# Recognition of an archaeal tRNA methyltransferase by a minibinder

The target was an archaeal tRNA (cytidine(56)-2'-O)-methyltransferase, an enzyme that methylates a ribose in tRNA. Its site combined helices, strands and loops, presenting basic side chains, tyrosines and accessible backbone groups.

Target sequence: MKKIEIFRINHRKKRDPRLTTHLCLAARAFGASAVYYSGERDLQLEKSVNDVTKHWGGPFKIKFIPKERSFVKNYRGTKIHLTMYGEPFNKKLIPLRATRYPLLIIVGGPKVPPWIYSICDYNLSVTSQPHSEVSALAVFLHELQSGKELNKQFKGGKLKIVPQKSGKKMVRQIPFK

Starting minibinder, 66 residues: RYKNDEDAKKLNDADKEEFIRLRNRLYHALPPELLADDDGEDSPPWQAVQRVLHAFARERIPGLAR

This is the structural model for those sequences.
């Protein structure tokens, strides 16, 4: 199974903490194994995301990348930039599903530097309408994996949902030390 | 020719997929130290890797041979 990783460009500690947190939660829930981010180092973000993995299971990691251009340029895999200005993503699903090499999915806000467009193998849109990078990522991950990620089991969590026809049920598990 | 990365973006879909496949194969065959984290294009090892990639790509991909 190939590795799917996310790179969030230019995280701003005061302006983006909720948005980047939601991106990490979506990445984790929909089958990505890591989020890398650049911009401002944000230890509170890292703690919040790591706490979710601790309570709900993993593996999943978040990592700050101080040299973003070098990281993306030297990535050993296929690089996909999600942008409303890109080609429709559905036309590229066949080669992206077929590759055995890792995928790096790059997302950013409205001020993505031009070198991202140049260095990425694909610039793809999830519709050309304005919406969130979180929704773009979720739809893209789901289609990339043909929905198989919805059944992923997470290891080592303290909490587990027991699905119900009606109401709520959650069980607590004894964590490993 | 230093324009190969821009020329690769002009390739048809099949040739582009082959270029990406060749690059991924080369990158996975190399010791990680040759792709060491620096400012990139000025690194002699990285430049050597790029020269090899583009030489193989020109030989195998019709759109780059023009």
């Amino acid at each position: 199974m190939k590795k799917i990783e996310i790179f969030r460009i230019n995280h701003r500690k005061k302006r983006d903490p909720r948005l980047t947190t939601h991106l990490c939660l979506a990445a984790r829930a929909f089958g990505a194994s890591a989020v890398y981010y650049s911009g401002e180092r944000d230890l509170q973000l890292e703690k919040s995301v790591n706490d979710v993995t601790k309570h709900w299971g993993g593996p999943f990691k978040i990592k700050f990348i101080p040299k973003e251009r070098s990281f993306v340029k030297n990535y050993r895999g296929t690089k996909i930039h999600l942008t409303m200005y890109g080609e429709p993503f559905n036309k590229k699903l066949i080669p992206l599903r077929a590759t055995r090499y890792p995928l790096l999915i790059i997302v950013g806000g409205p001020k993505v530097p031009p070198w991202i467009y140049s260095i990425c193998d694909y610039n793809l849109s999830v519709t050309s309408q304005p919406h969130s990078e979180v929704s773009a990522l979720a739809v893209f991950l789901h289609e990339l994996q043909s929905g198989k990620e919805l059944n992923k089991q997470f290891k080592g969590g303290k909490l587990k949902i027991v699905p119900q026809k009606s109401g709520k049920k959650m069980v607590r598990q004894i964590p490993f030390k | 020719r230093y324009k190969n990365d821009e020329d690769a973006k002009k390739l048809n879909d099949a040739d582009k997929e082959e270029f990406i496949r060749l690059r991924n194969r080369l990158y996975h065959a190399l010791p990680p130290e040759l792709l060491a984290d620096d400012d990139g294009e000025d690194s002699p090892p990285w430049q050597a890797v790029q020269r090899v990639l583009h030489a193989f790509a020109r030989e195998r991909i019709p759109g780059l041979a023009r």

The binder's second helix lay across target Thr78, Tyr101, Asp121 and Tyr122. Its first helix reached target Ser118, while a loop and the third helix approached target Ser70 to Arg76. All structures and outcomes here were computed by prediction, and none was measured in an assay. Each variant was made from and compared with the best design so far, called the working design.

## 1. D38A

Binder Asp38, in the loop, only grazed target Ser70. Following D38A, the complex showed essentially unchanged predicted binding, and the change was not kept. The Ala38 backbone hydrogen-bonded to target Asn74, while binder Asp39 reached Ser70 and binder Glu41 paired with Lys73. The loop apparently rearranged without net benefit.

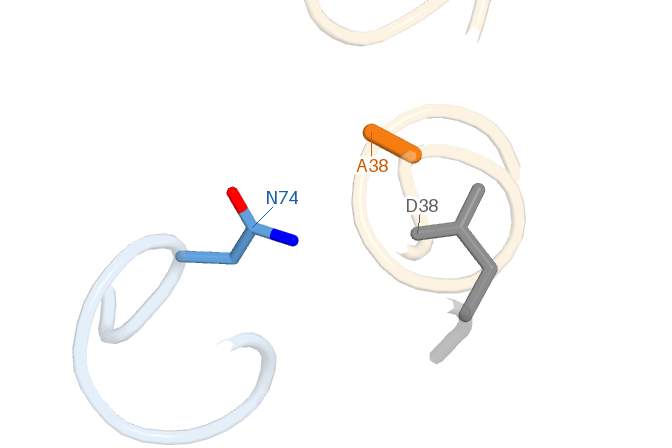
D38A near target Asn74, with the old binder laid onto the new pose, the old side chain gray, the new one orange and target residues blue. These views use one predicted model apiece and draw its polar contacts as dashes; the text follows the consensus of the predictions, so the two can differ.

## 2. P31T

Binder Pro31, also in the loop, had no persistent contact with the target. Predicted affinity for P31T was severely compromised, and the variant could not be placed reliably. Direct contacts did not explain this; proline's rigid ring may have shaped the turn out of the second helix.

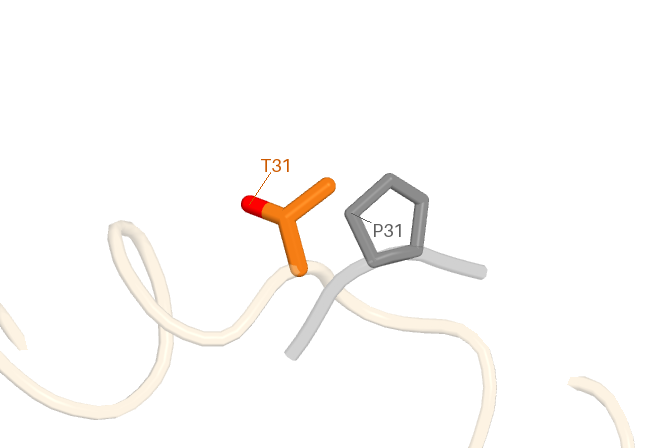
P31T laid onto the earlier pose, with no target residue near enough to draw.

## 3. E17R

Binder Glu17, in the second helix, rested against target Pro95. With E17R made, the binder was expected to bind far worse. No dependable binding mode emerged, perhaps because a longer, positive side chain suited this lysine-rich region poorly.

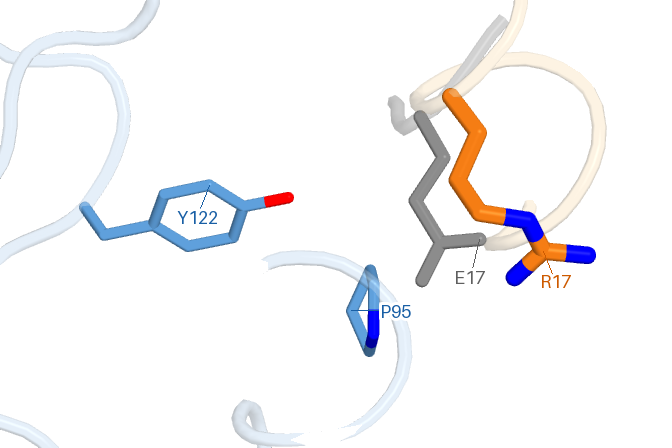
E17R laid onto the earlier pose, beside target Pro95 and Tyr122.

## 4. I20P

Binder Ile20, midway along the second helix, nestled against target Thr78, Asp121 and Tyr122. Introduced into this binder, I20P was a large setback for predicted binding. The complex lost its defined arrangement. Proline lacks the amide hydrogen that a helix needs, so it probably distorted the backbone as well as removing nonpolar packing.

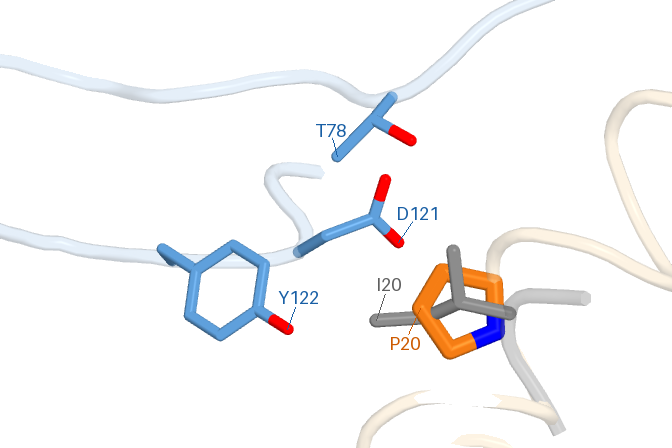
I20P laid onto the earlier pose, against target Thr78, Asp121 and Tyr122.

## 5. A36V

Binder Ala36, in the loop, lightly brushed target Asn74. The prediction was that A36V strengthened binding, and this variant became the working design. Valine's own contact remained marginal, although binder Lys9 gained a hydrogen bond to the backbone of target Cys120. Local contacts offered no explanation, but the branched side chain may have restricted the loop.

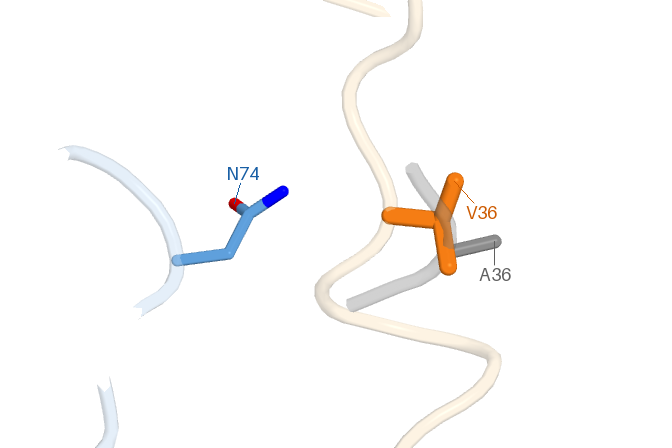
A36V beside target Asn74.

## 6. H28D

Binder His28, late in the second helix, hydrogen-bonded to the backbone of target Arg76 and lay against Arg76, Tyr101 and Pro102. H28D was strongly unfavorable for modelled binding. No convincing placement remained. Despite the nearby arginine, a carboxylate may have been costly to strip of water beside the tyrosine and proline rings.

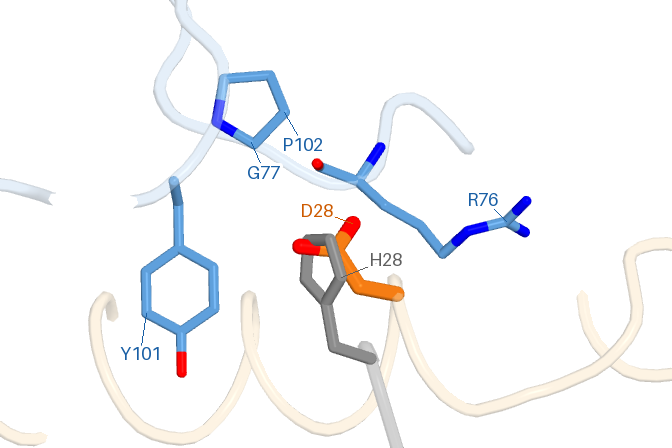
H28D laid onto the earlier pose, among target Arg76, Gly77, Tyr101 and Pro102.

## 7. D5K

Binder Asp5, in the first helix, formed a salt bridge with target Lys79 but also sat near the like-charged Asp121. Following D5K, the complex showed greatly impaired predicted binding. Its geometry became uncertain, suggesting that repulsion from Lys79 outweighed any attraction to Asp121.

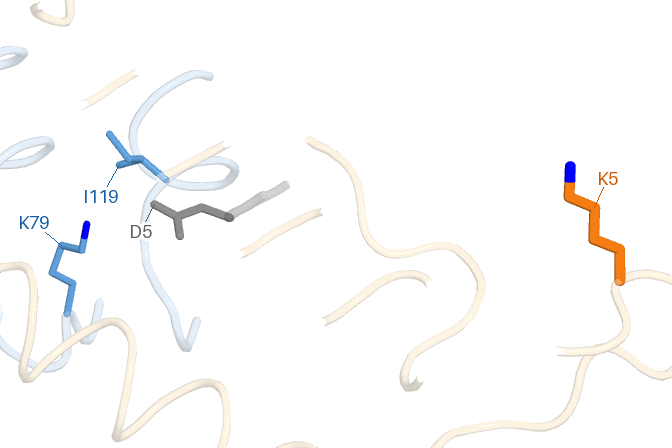
D5K laid onto the earlier pose, near target Lys79 and Ile119.

## 8. K16H

Binder Lys16, in the second helix, hydrogen-bonded to the backbone of target Asp121 and leaned on Tyr122. Computed affinity for K16H was improved, and the change joined A36V in the working design.

Histidine preserved both interactions. Elsewhere, binder Tyr2 settled against target Trp115, Ser118 and Ile119, while binder Lys9 and Leu35 lost their packing against Ser118 and Arg76, respectively. A compact ring may have done the lysine's job with less flexibility, allowing the binder's N-terminus to approach.

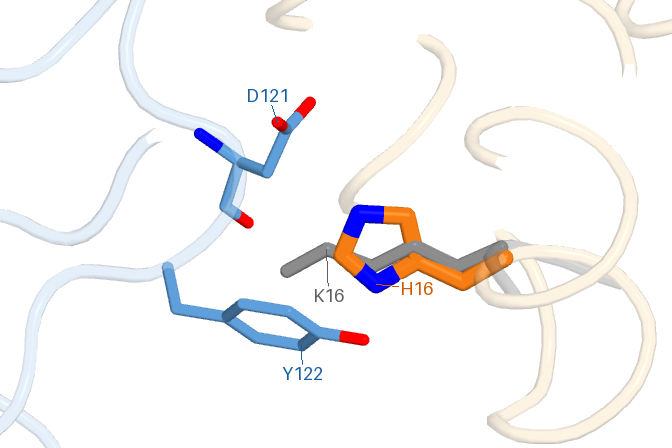
K16H beside target Asp121 and Tyr122.

## 9. K9G and R23K

Binder Lys9, in the first helix, hydrogen-bonded to the target backbone at Tyr117, Ser118 and Cys120. Binder Arg23, in the second, bonded to the backbone of target Gly77 and paired with Asp121, close to the positive Lys79. With K9G and R23K made, the binder was expected to bind much worse.

The variant found no reliable position. Glycine removed a hydrogen-bonding side chain and could have loosened the helix, while lysine lacked arginine's broad array of donors. Either or both could have been responsible.

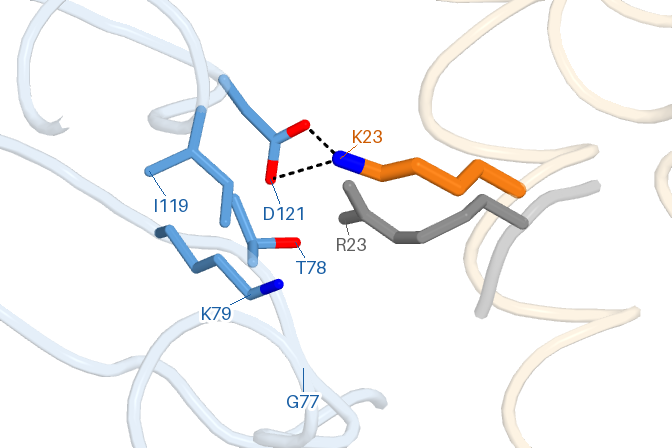
R23K among target Gly77, Thr78, Lys79, Ile119 and Asp121.

## 10. L35D

Binder Leu35, in the loop, by now only skimmed target Asn74. Introduced into this binder, L35D was an improvement for predicted binding and was carried forward.

Asp35 lay against Asn74 and formed a salt bridge with target Arg76, and binder Asp37 paired with target Lys67. Binder Lys9 lost its bond to Tyr117, and binder Tyr27 its contacts with Lys73 and Asn74. An acid plausibly suited this basic surface better than an underused hydrophobic group.

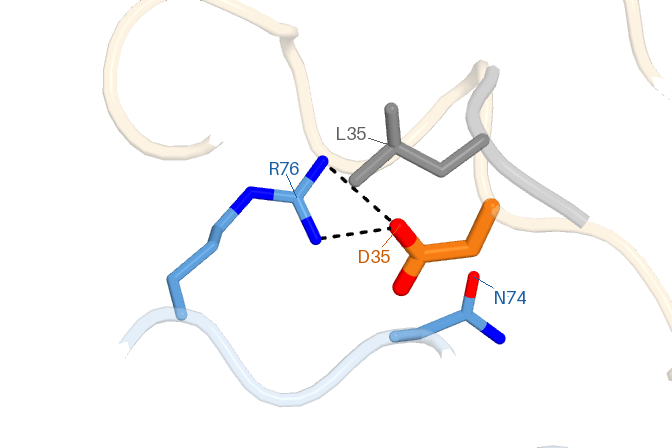
L35D beside target Asn74 and Arg76.

## 11. D35E and D37N

Binder Asp35 and Asp37 held the loop's salt bridges to target Arg76 and Lys67. D35E with D37N was roughly neutral for predicted binding, so the working design stood.

Both bridges disappeared, but binder Tyr27 and the Leu34 backbone engaged Arg76, and binder Lys9 regained target Tyr117. These contacts may have compensated, or negative charge at position 35 may have mattered more than a particular ion pair.

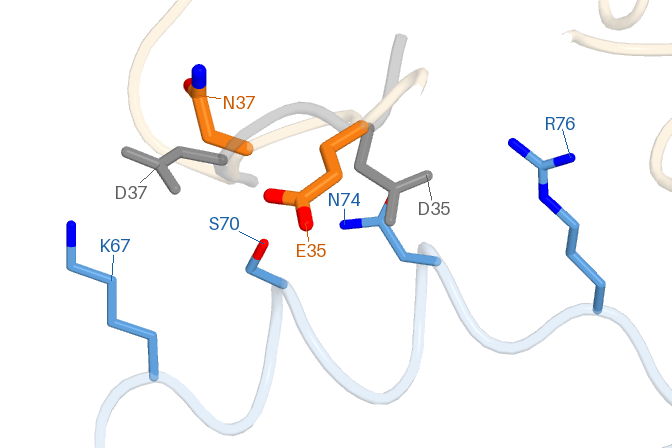
D35E and D37N near target Lys67, Ser70, Asn74 and Arg76.

## 12. K9N and N24D

Binder Lys9 bonded to the backbone of target Ser118 and Cys120. Binder Asn24, in the second helix, hydrogen-bonded to target Thr78 and touched Gly77 and Tyr101. Following K9N and N24D, the complex showed sharply impaired modelled binding.

Asp24 kept the asparagine's contacts, but Asn9 reached only Ser118. Binder Tyr2 lost Trp115 and Ser118, and binder Glu6 its bond to Ser118, although binder Tyr27 and His28 gained packing. A loosened first helix or a partly buried charge at position 24 could have explained the result; the variant did not separate them.

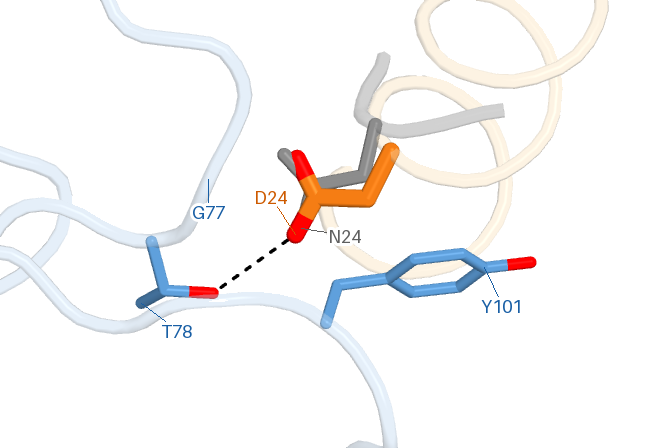
N24D beside target Gly77, Thr78 and Tyr101.

## 13. D5E and H28A

Binder Asp5 now touched target Ile119 near the like-charged Asp121, while binder His28 rested on target Tyr101. Predicted affinity for D5E with H28A was improved, and both changes entered the working design.

Glu5 kept the Ile119 contact without the close approach to Asp121, Ala28 scarcely reached the target, and binder Lys9 recovered its bond to Tyr117. Reduced repulsion may have helped, though neither change could be credited alone. Tolerance of alanine suggested that H28D had suffered more from its carboxylate than from losing the ring.

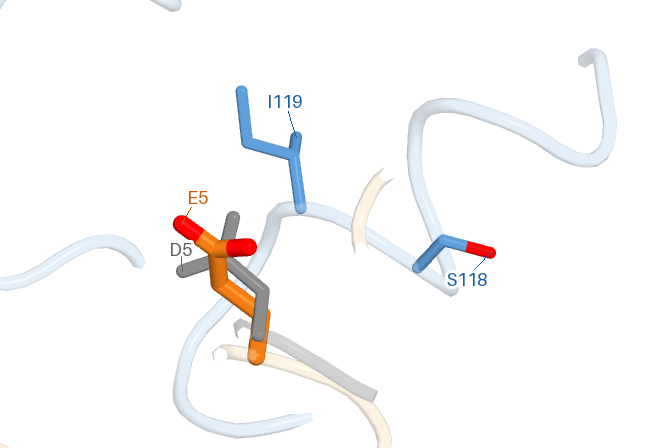
D5E beside target Ser118 and Ile119.

## 14. Y27L

Binder Tyr27, in the second helix, lay against target Arg76 and also bonded to it through its own backbone. With Y27L made, the binder was expected to bind about equally well, and tyrosine was retained. Leucine lost the packing but kept the hydrogen bond, implying that the ring contributed little.

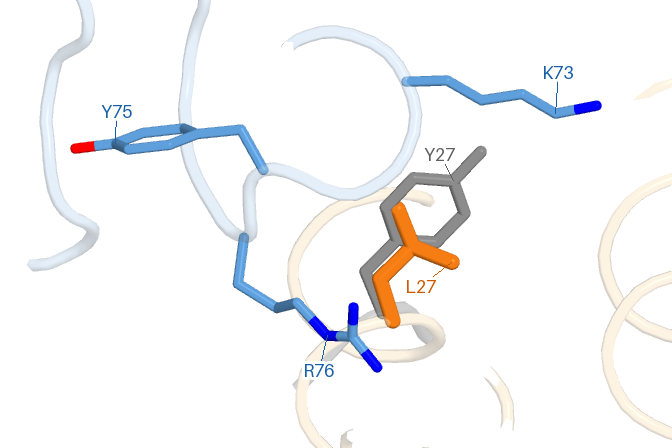
Y27L near target Lys73, Tyr75 and Arg76.

## 15. P32W

Binder Pro32, in the loop, made only glancing contact with target Arg76. Introduced into this binder, P32W was about neutral for predicted binding and was not adopted. Tryptophan engaged Arg76 no further, and binder Trp46 lost contact with target Lys73. The added bulk apparently found no pocket.

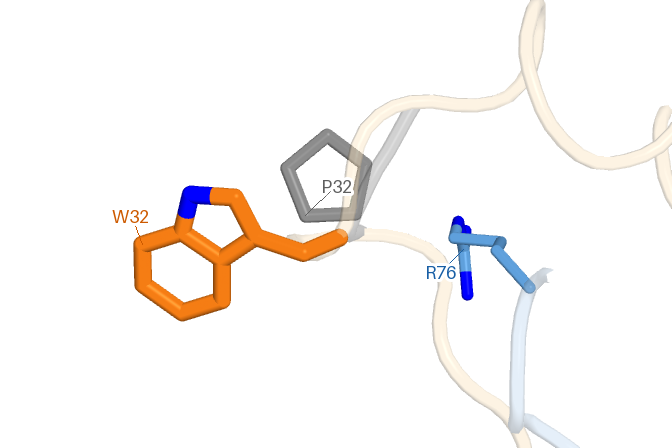
P32W near target Arg76.

## 16. E6M

Binder Glu6, in the first helix, touched and hydrogen-bonded to target Ser118. The prediction was that E6M left binding largely unchanged, and glutamate stayed. Methionine kept the contact without the hydrogen bond, and binder Lys9 lost its bond to target Tyr117. Neither bond seemed decisive.

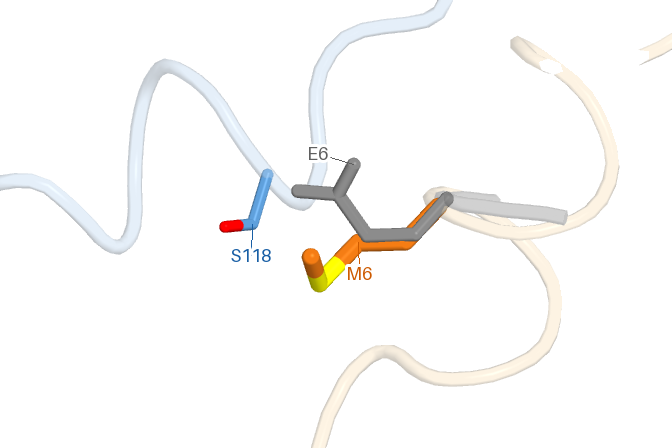
E6M beside target Ser118.

## 17. H16A

Binder His16 bonded to the backbone of target Asp121 and lay against Tyr122. H16A was highly unfavorable for computed binding and was discarded. Alanine made no lasting contact, and binder Tyr2 and Glu5 lost packing on the target helix bearing Trp115 and Ile119, although binder Ala28 gained Tyr101. Position 16 probably anchored this end of the interface.

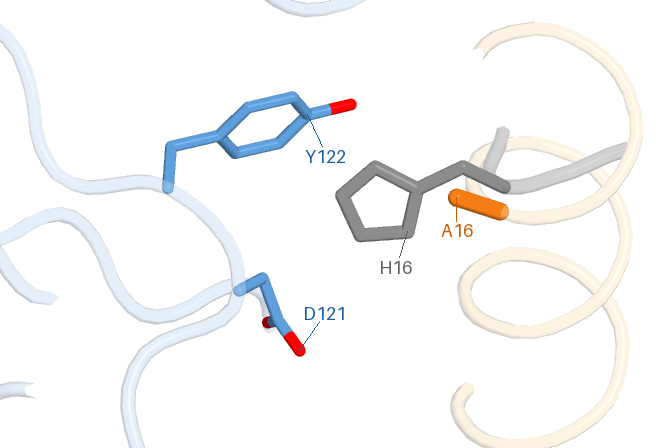
H16A beside target Asp121 and Tyr122.

## What the target favored

The best design was variant 13, carrying D5E, K16H, H28A, L35D and A36V. Its predicted binding was far better than that of the starting design.

Final sequence: RYKNEEDAKKLNDADHEEFIRLRNRLYAALPPELDVDDDGEDSPPWQAVQRVLHAFARERIPGLAR

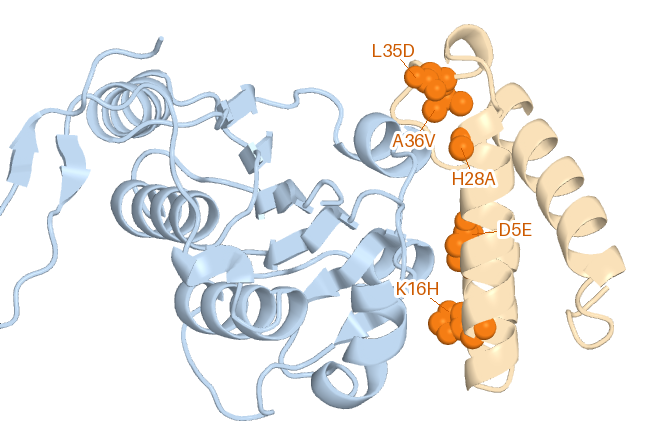
The final complex, with the target pale blue, the binder pale orange and side chains that differ from the start as orange spheres.

The predictions favored an intact second helix on the binder, with a side chain at position 16 able to reach the backbone of target Asp121 and lie against Tyr122. Histidine served better than lysine, and alanine poorly. Nonpolar Ile20 and acidic Glu17 belonged to the same face, though each was tested only by a drastic change. Binder Lys9, Arg23 and Asn24 supplied hydrogen bonds and appeared worth keeping, with the caveat that they were changed only in pairs.

Around this core, the models preferred an acid at binder position 5, an acid at 35 near target Arg76, valine at 36 and proline at 31. Positions 6, 27, 32, 37 and 38 tolerated the replacements tried, and 28 accepted alanine alongside D5E. The changes to avoid, as predicted, were positive charge at 5 or 17, aspartate at 28, proline at 20, threonine at 31 and truncation of the side chain at 16.